An arginine on one of the target's helices stands at the edge of this binding site, where the starting nanobody meets it with framework residues. The target is a SinR family protein from the Rhizobium/Agrobacterium group. All structures and outcomes here come from computational prediction, and none has been tested experimentally.

Target sequence: MTKYFSIATEGMTAAEEKTLAEAWRSYGWWHGIANFWLLRDHTEKMTAASIRDTIRSVAPTARVMVLDVEPATWAGSSLNQANREWLKSYWPPEGK

Starting nanobody: EVQLVESGGGLVQAGGSLRLSCVASGITISDHIFAWYRQPPGNERDWVATIHGTSTLYADSVKGRFTVSRDNAKNTLYLQMNSLEPEDTATYYCWDSQEPIWGQGTLVTVSS

Predicted structure:
């Protein structure tokens, strides 16, 4: 069963963020909000701890919190079209 | 099956050098982000160094003394440790961020 994660970061550089996105290129990742990532893992191998350790390896001075989540619905405001389309495609249903 | 196997640990005197190896199987290391971590006795696992492509990063405590590298032909990562101090005593682990997977660890003991 697909695993979902919510990730808050603080103190990552743009270069570190680019590297992190490259590390997750085979997974579903979303970074439509500064300092906030969503991650979708079909492999079921990831854990909150392994995601923290990936971020720690890329951005060792950054502050990180990772939640293993079971999303029911989502809602967003002022998201660009690409970010909304990703959520509609890869995340559980939009809140009504 | 993906595996990372560390080797090269042992007992060494302060000021000495040691080279650790991490042999990867089941993956091609050239496009992955790898790191070395260490766990001192009775402590948490701490980040030591990262290699991604040609880029390397080091913890402040090891900068200038340790060098991470890789040999893509041998599918092997290395950690060259110079000017070793007793505080470097730990079990050293290789980490693949993208699998993700840890190696089993290799013990380094630095005596005064």
């Amino acid at each position: 069963m697909t695993k979902y994660f919510s990730i808050a970061t603080e103190g990552m550089t743009a270069a570190e963020e680019k590297t992190l996105a490259e590390a997750w290129r085979s997974y579903g990742w979303w970074h439509g909000i500064a300092n906030f990532w969503l991650l979708r893992d079909h492999t079921e191998k990831m854990t909150a701890a392994s995601i923290r350790d990936t971020i720690r390896s890329v951005a060792p001075t950054a502050r990180v919190m990772v939640l293993d989540v079971e999303p029911a619905t989502w809602a967003g405001s002022s998201l660009n079209q690409a970010n909304r389309e990703w959520l509609k495609s890869y995340w559980p249903p939009e809140g009504k | 099956e993906v595996q990372l196997v560390e080797s090269g640990g042992g007992l060494v005197q302060a000021g000495g050098s040691l080279r650790l190896s991490c042999v990867a199987s089941g993956i091609t290391i050239s496009d992955h982000i790898f790191a070395w971590y260490r766990q001192p006795p009775g402590n948490e696992r701490d980040w030591v160094a990262t290699i991604h492509g040609t880029s390397t990063l080091y913890a402040d405590s090891v900068k200038g003394r340790f060098t991470v590298s890789r040999d893509n032909a041998k599918n092997t990562l290395y950690l060259q440790m110079n000017s070793l101090e007793p505080e470097d005593t730990a079990t050293y682990y290789c980490w693949d961020s993208q699998e993700p997977i840890w190696g089993q660890g290799t013990l380094v003991t630095v005596s005064s």

Numbering runs sequentially along each chain. The arginine is target Arg56, which forms a salt bridge with binder Asp46. Each candidate carries one binder mutation and is compared with the parent, the best design so far.

## Position 52 in CDR2

Q: What does tyrosine in place of His52 do?

A: Predicted binding is essentially unchanged, and the parent stays. Histidine rests against target Thr19. Tyrosine keeps that contact and adds a hydrogen bond to target Glu22, with no evident gain.

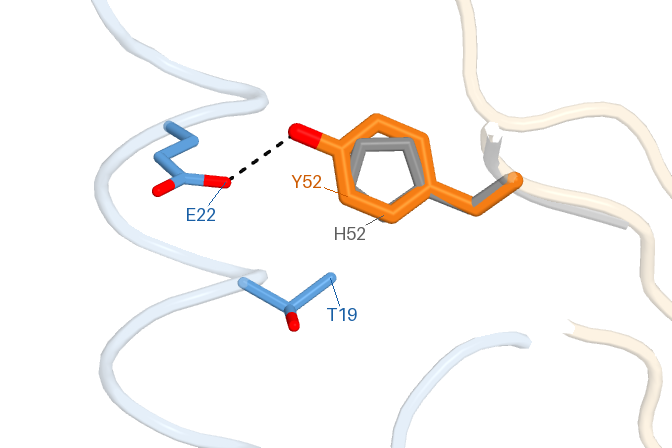
Tyrosine (orange) in place of His52 (gray), with target Thr19 and Glu22 (blue). Dashes in these pictures mark polar contacts in a single prediction; the text counts only contacts that most of the models share.

## Position 57 in CDR2

Q: How does lysine in place of Leu57 fare?

A: It is predicted to improve binding, and this candidate becomes the parent. Leucine only grazes target Ser57, Val58 and Pro60. Lysine forms a salt bridge with target Glu16 and a hydrogen bond to the Val58 backbone, while binder Trp95 gains a hydrogen bond to target Ser57. A long, positive side chain probably reaches polar partners that leucine cannot use.

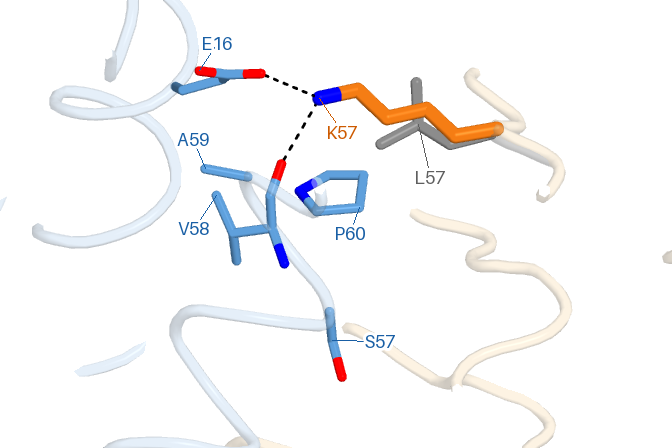
Lysine in place of Leu57, with target Glu16, Ser57, Val58 and Pro60.

## Position 97 in CDR3

Q: What follows from arginine in place of Ser97?

A: The mutation is computed to be strongly unfavorable. Serine sits against target Thr54, with a backbone hydrogen bond to it. With arginine, no reliable complex emerges, perhaps because there is too little room.

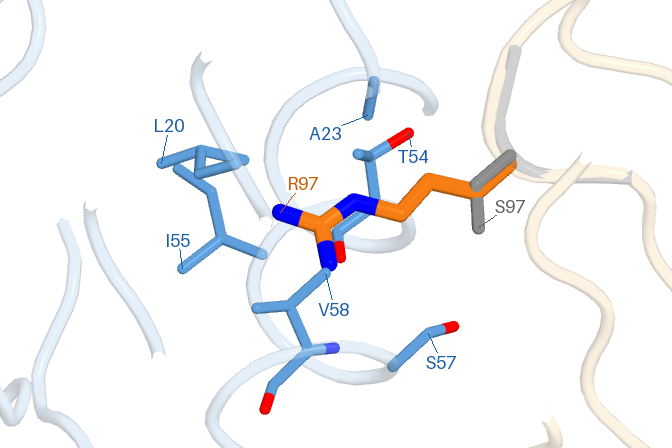
Arginine in place of Ser97, laid onto the parent's pose, with target Ala23, Thr54, Ser57 and Val58.

## Position 95 in CDR3

Q: What about glutamine in place of Trp95?

A: This is predicted to impair binding. Tryptophan lies across target Ser50 and Asp53 and hydrogen-bonds to target Ser57. Glutamine keeps the bond, and binder Ser97 adds one to the same serine, but the packing disappears. The broad ring seems to supply something that hydrogen bonds do not replace.

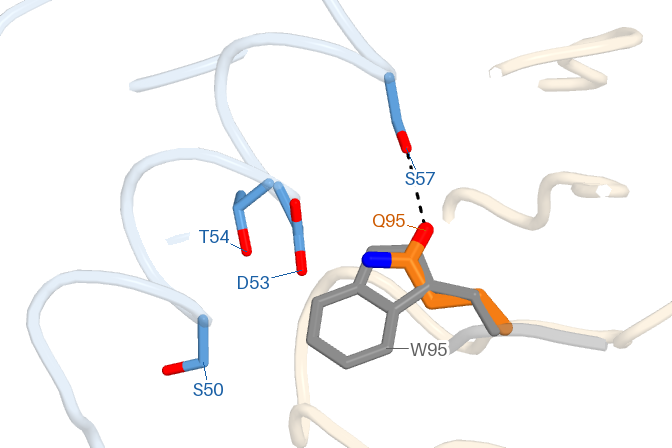
Glutamine in place of Trp95, with target Ser50, Asp53 and Ser57.

## Position 98 in CDR3

Q: What is the effect of tryptophan in place of Gln98?

A: It is predicted to impair binding severely. Glutamine touches target Ala23 and makes a backbone hydrogen bond to target Tyr27, whereas tryptophan merely brushes Tyr27. Binder Trp95 shifts from target Ser50 toward Thr54 and Ser57, and both it and binder Ser97 lose hydrogen bonds. The bulky ring may dislodge the loop.

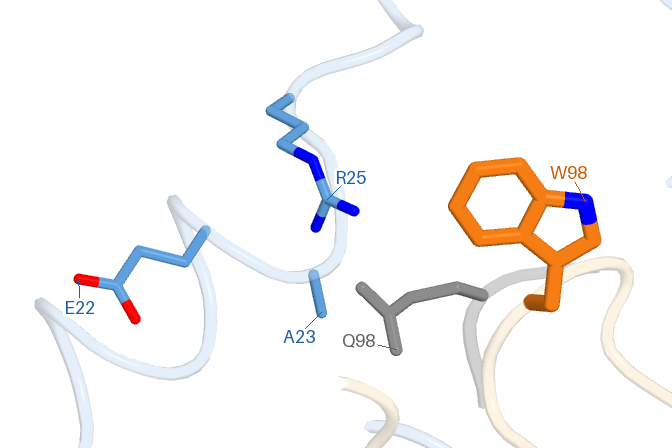
Tryptophan in place of Gln98, with target Glu22, Ala23 and Arg25.

## Back to position 97

Q: How does alanine in place of Ser97 compare?

A: The mutation is computed to be favorable, so it joins Lys57 in the parent. Alanine keeps both the packing and the backbone hydrogen bond with target Thr54, so the contacts do not explain the gain. Possibly this tight spot suits a methyl group better than a hydroxyl that must shed water.

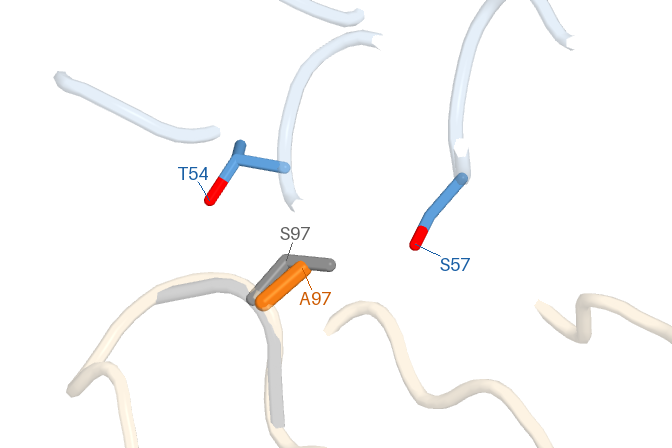
Alanine in place of Ser97, with target Thr54 and Ser57.

## Back to position 52

Q: What does tyrosine in place of His52 do in this parent?

A: Again the computed effect is neutral, and histidine stays. Here it only skims target Thr19 and Glu22. Tyrosine settles against Thr19, and binder Trp47 picks up contact with target Arg56, without a net benefit.

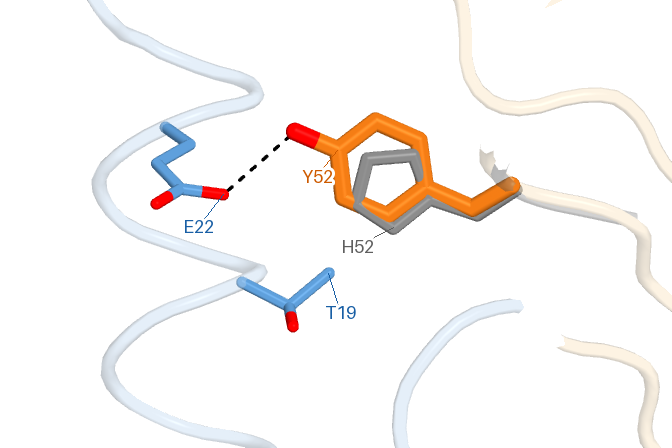
Tyrosine in place of His52, with target Thr19 and Glu22.

## Position 33 in CDR1

Q: What happens with glutamine in place of Ile33?

A: A large impairment of binding is predicted. Glutamine retains isoleucine's contact with target Ala23 and even adds a hydrogen bond to the target Thr19 backbone. The contacts alone do not account for the loss, though an amide may be poorly suited to the nonpolar surface around target Ala23 and Val58.

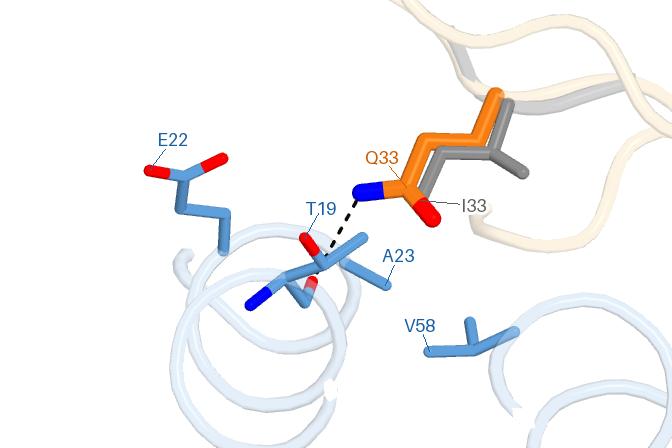
Glutamine in place of Ile33, with target Thr19, Ala23 and Val58.

## Position 54 in CDR2

Q: What comes of serine in place of the binder's Thr54?

A: Predicted binding stays about level, and the parent is kept. Neither residue makes lasting contact with the target, so the missing methyl group probably matters little.

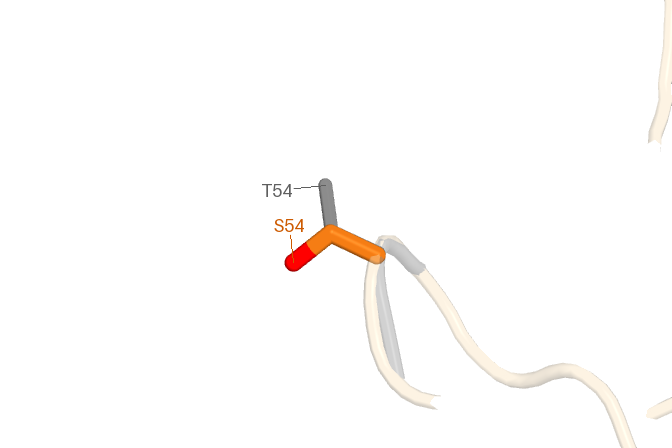
Serine in place of binder Thr54, with no target residue close enough to be drawn.

## Another residue at position 97

Q: How about tyrosine in place of Ala97?

A: This is computed to be highly unfavorable. Alanine fits against target Thr54, but tyrosine leaves the binder with no dependable placement. Together with arginine, it suggests a size limit here.

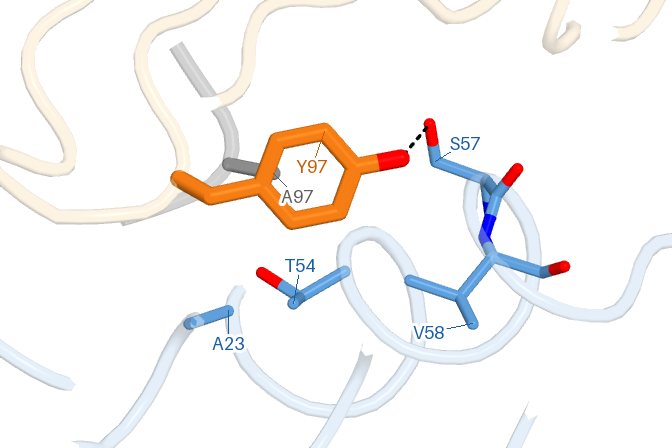
Tyrosine in place of Ala97, with target Ala23, Thr54, Ser57 and Val58.

## Position 50 in CDR2

Q: What does asparagine in place of Thr50 bring?

A: The mutation is predicted to impair binding greatly. Threonine nestles against target Ser57 and hydrogen-bonds to its backbone. With asparagine, the arrangement of the complex becomes uncertain. Both are polar, so threonine's branched shape and hydroxyl position may be what count.

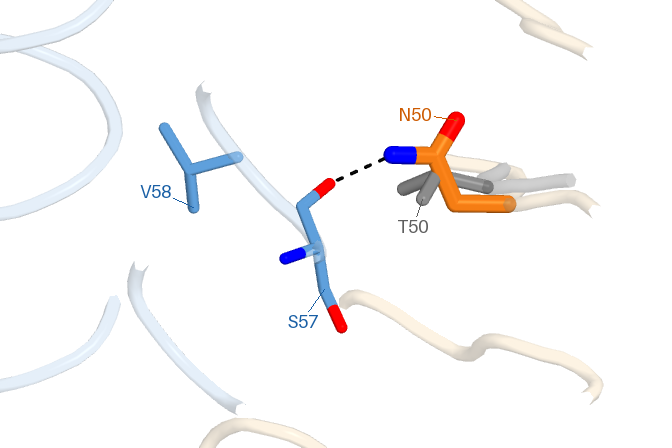
Asparagine in place of binder Thr50, with target Ser57 and Val58.

## Position 100 in CDR3

Q: How does lysine in place of Pro100 turn out?

A: It is computed to be very unfavorable. Proline rests on target Ser50, while the lysine candidate finds no trustworthy binding position. Losing the rigid ring may loosen the loop, and nearby target Lys45 could repel the added charge.

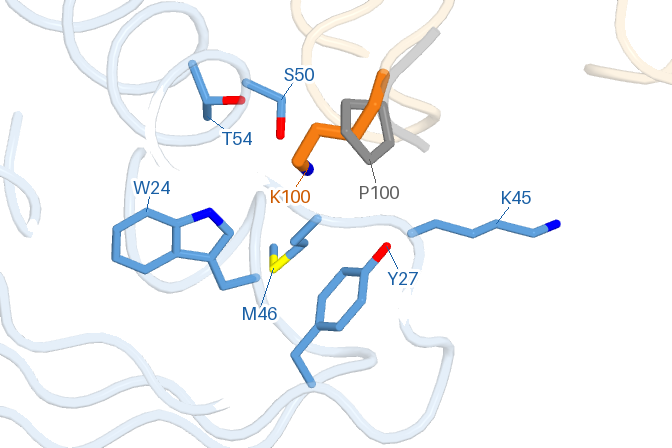
Lysine in place of Pro100, with target Tyr27, Lys45, Met46 and Ser50.

## Staying at position 100

Q: And valine in place of Pro100?

A: Valine is predicted to impair binding, though less than lysine. It touches target Lys45 instead of Ser50. Binder Asp31 gains a salt bridge with target Arg25, but binder Trp95, Ala97 and Glu99 lose their hydrogen bonds to target Ser57, Thr54 and Tyr27, respectively. Proline appears to hold CDR3 in shape for its neighbors.

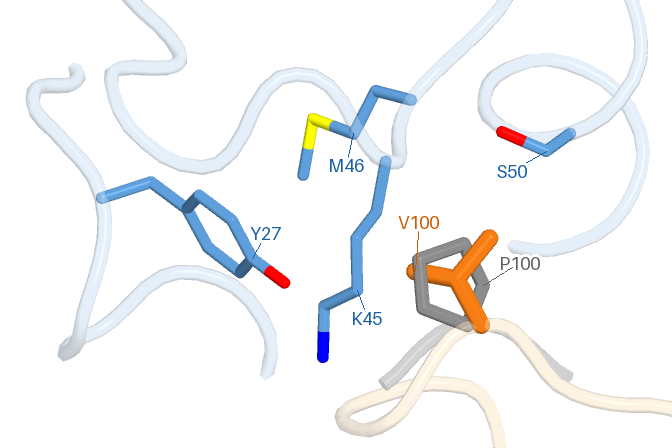
Valine in place of Pro100, with target Tyr27, Lys45 and Ser50.

## Back to position 95

Q: What results from arginine in place of Trp95?

A: The computed outcome is sharply unfavorable. Although target Asp53 offers an opposite charge, no convincing complex forms. As with glutamine, a flexible polar chain seems a poor substitute for a flat ring over target Ser50 and Asp53.

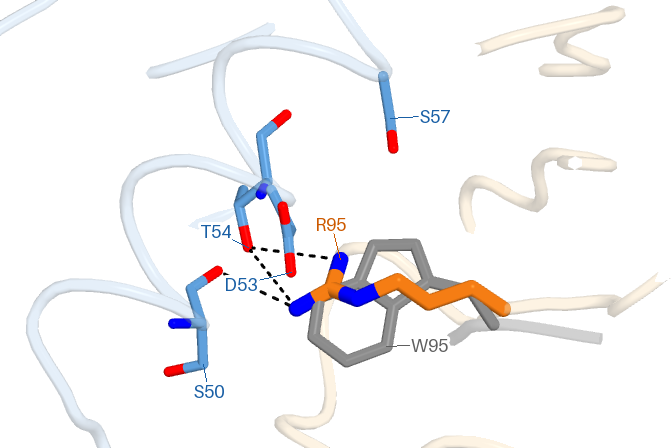
Arginine in place of Trp95, with target Ser50, Asp53 and Ser57.

## Another residue at position 100

Q: What does glutamate in place of Pro100 do?

A: It is predicted to impair binding badly. Glutamate keeps contact with target Ser50, reaches Met46 and hydrogen-bonds to Ser50 and Thr54, and the binder Asp31 salt bridge appears again. Yet binder Trp95 and Glu99 lose their hydrogen bonds. With positive, negative and nonpolar replacements all faring worse, proline's backbone constraint is the likeliest explanation.

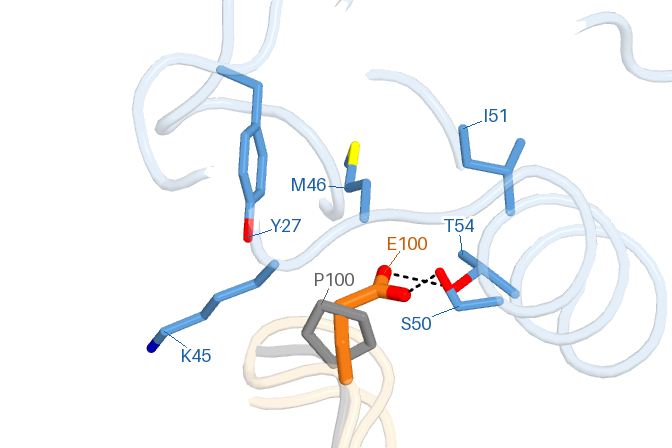
Glutamate in place of Pro100, with target Met46, Ser50 and Thr54.

## Back to position 33

Q: How does leucine in place of Ile33 fare?

A: Little change in binding is predicted, so isoleucine stays. Leucine trades the target Ala23 contact for glancing ones with target Thr19, Ser57 and Val58, and binder Lys57 slips off target Pro60. Set beside glutamine, this suggests that nonpolar character matters more than exact shape.

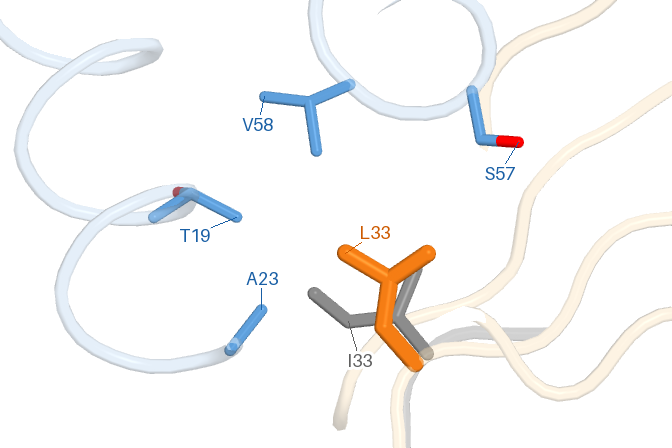
Leucine in place of Ile33, with target Thr19, Ala23, Ser57 and Val58.

## What this target wants

The best design carries lysine in place of Leu57 and alanine in place of Ser97. Its interface is modelled with confidence, and it is predicted to bind better than the start.

Final nanobody: EVQLVESGGGLVQAGGSLRLSCVASGITISDHIFAWYRQPPGNERDWVATIHGTSTKYADSVKGRFTVSRDNAKNTLYLQMNSLEPEDTATYYCWDAQEPIWGQGTLVTVSS

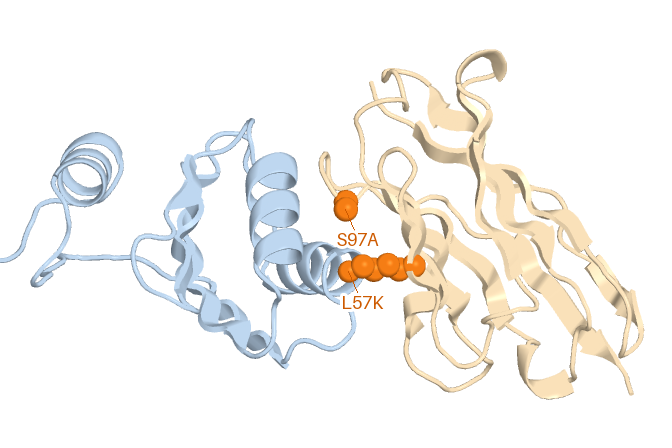
The final complex, with the target pale blue, the binder pale orange and the mutated side chains as orange spheres.

The predictions favor a binder that closely covers the target helix from Ser50 to Val58. In CDR3, that means tryptophan at 95, a small residue at 97 (alanine does best) and proline at 100, with Gln98 and Glu99 holding target Tyr27 through backbone hydrogen bonds. Elsewhere on the binder, they favor threonine at 50, an aliphatic side chain at 33 and lysine at 57 to reach target Glu16. Binder positions 52 and 54 tolerate the swaps tried. Framework residues Tyr37, Arg45, Asp46, Trp47 and Trp102 line the target from Asp53 to Pro60, but their importance is untested.

The predictions argue against bulk at binder positions 97 and 98, amides at 33 and 50, and flexible polar chains at 95. They also discourage giving up Pro100, even for a residue that makes new hydrogen bonds of its own.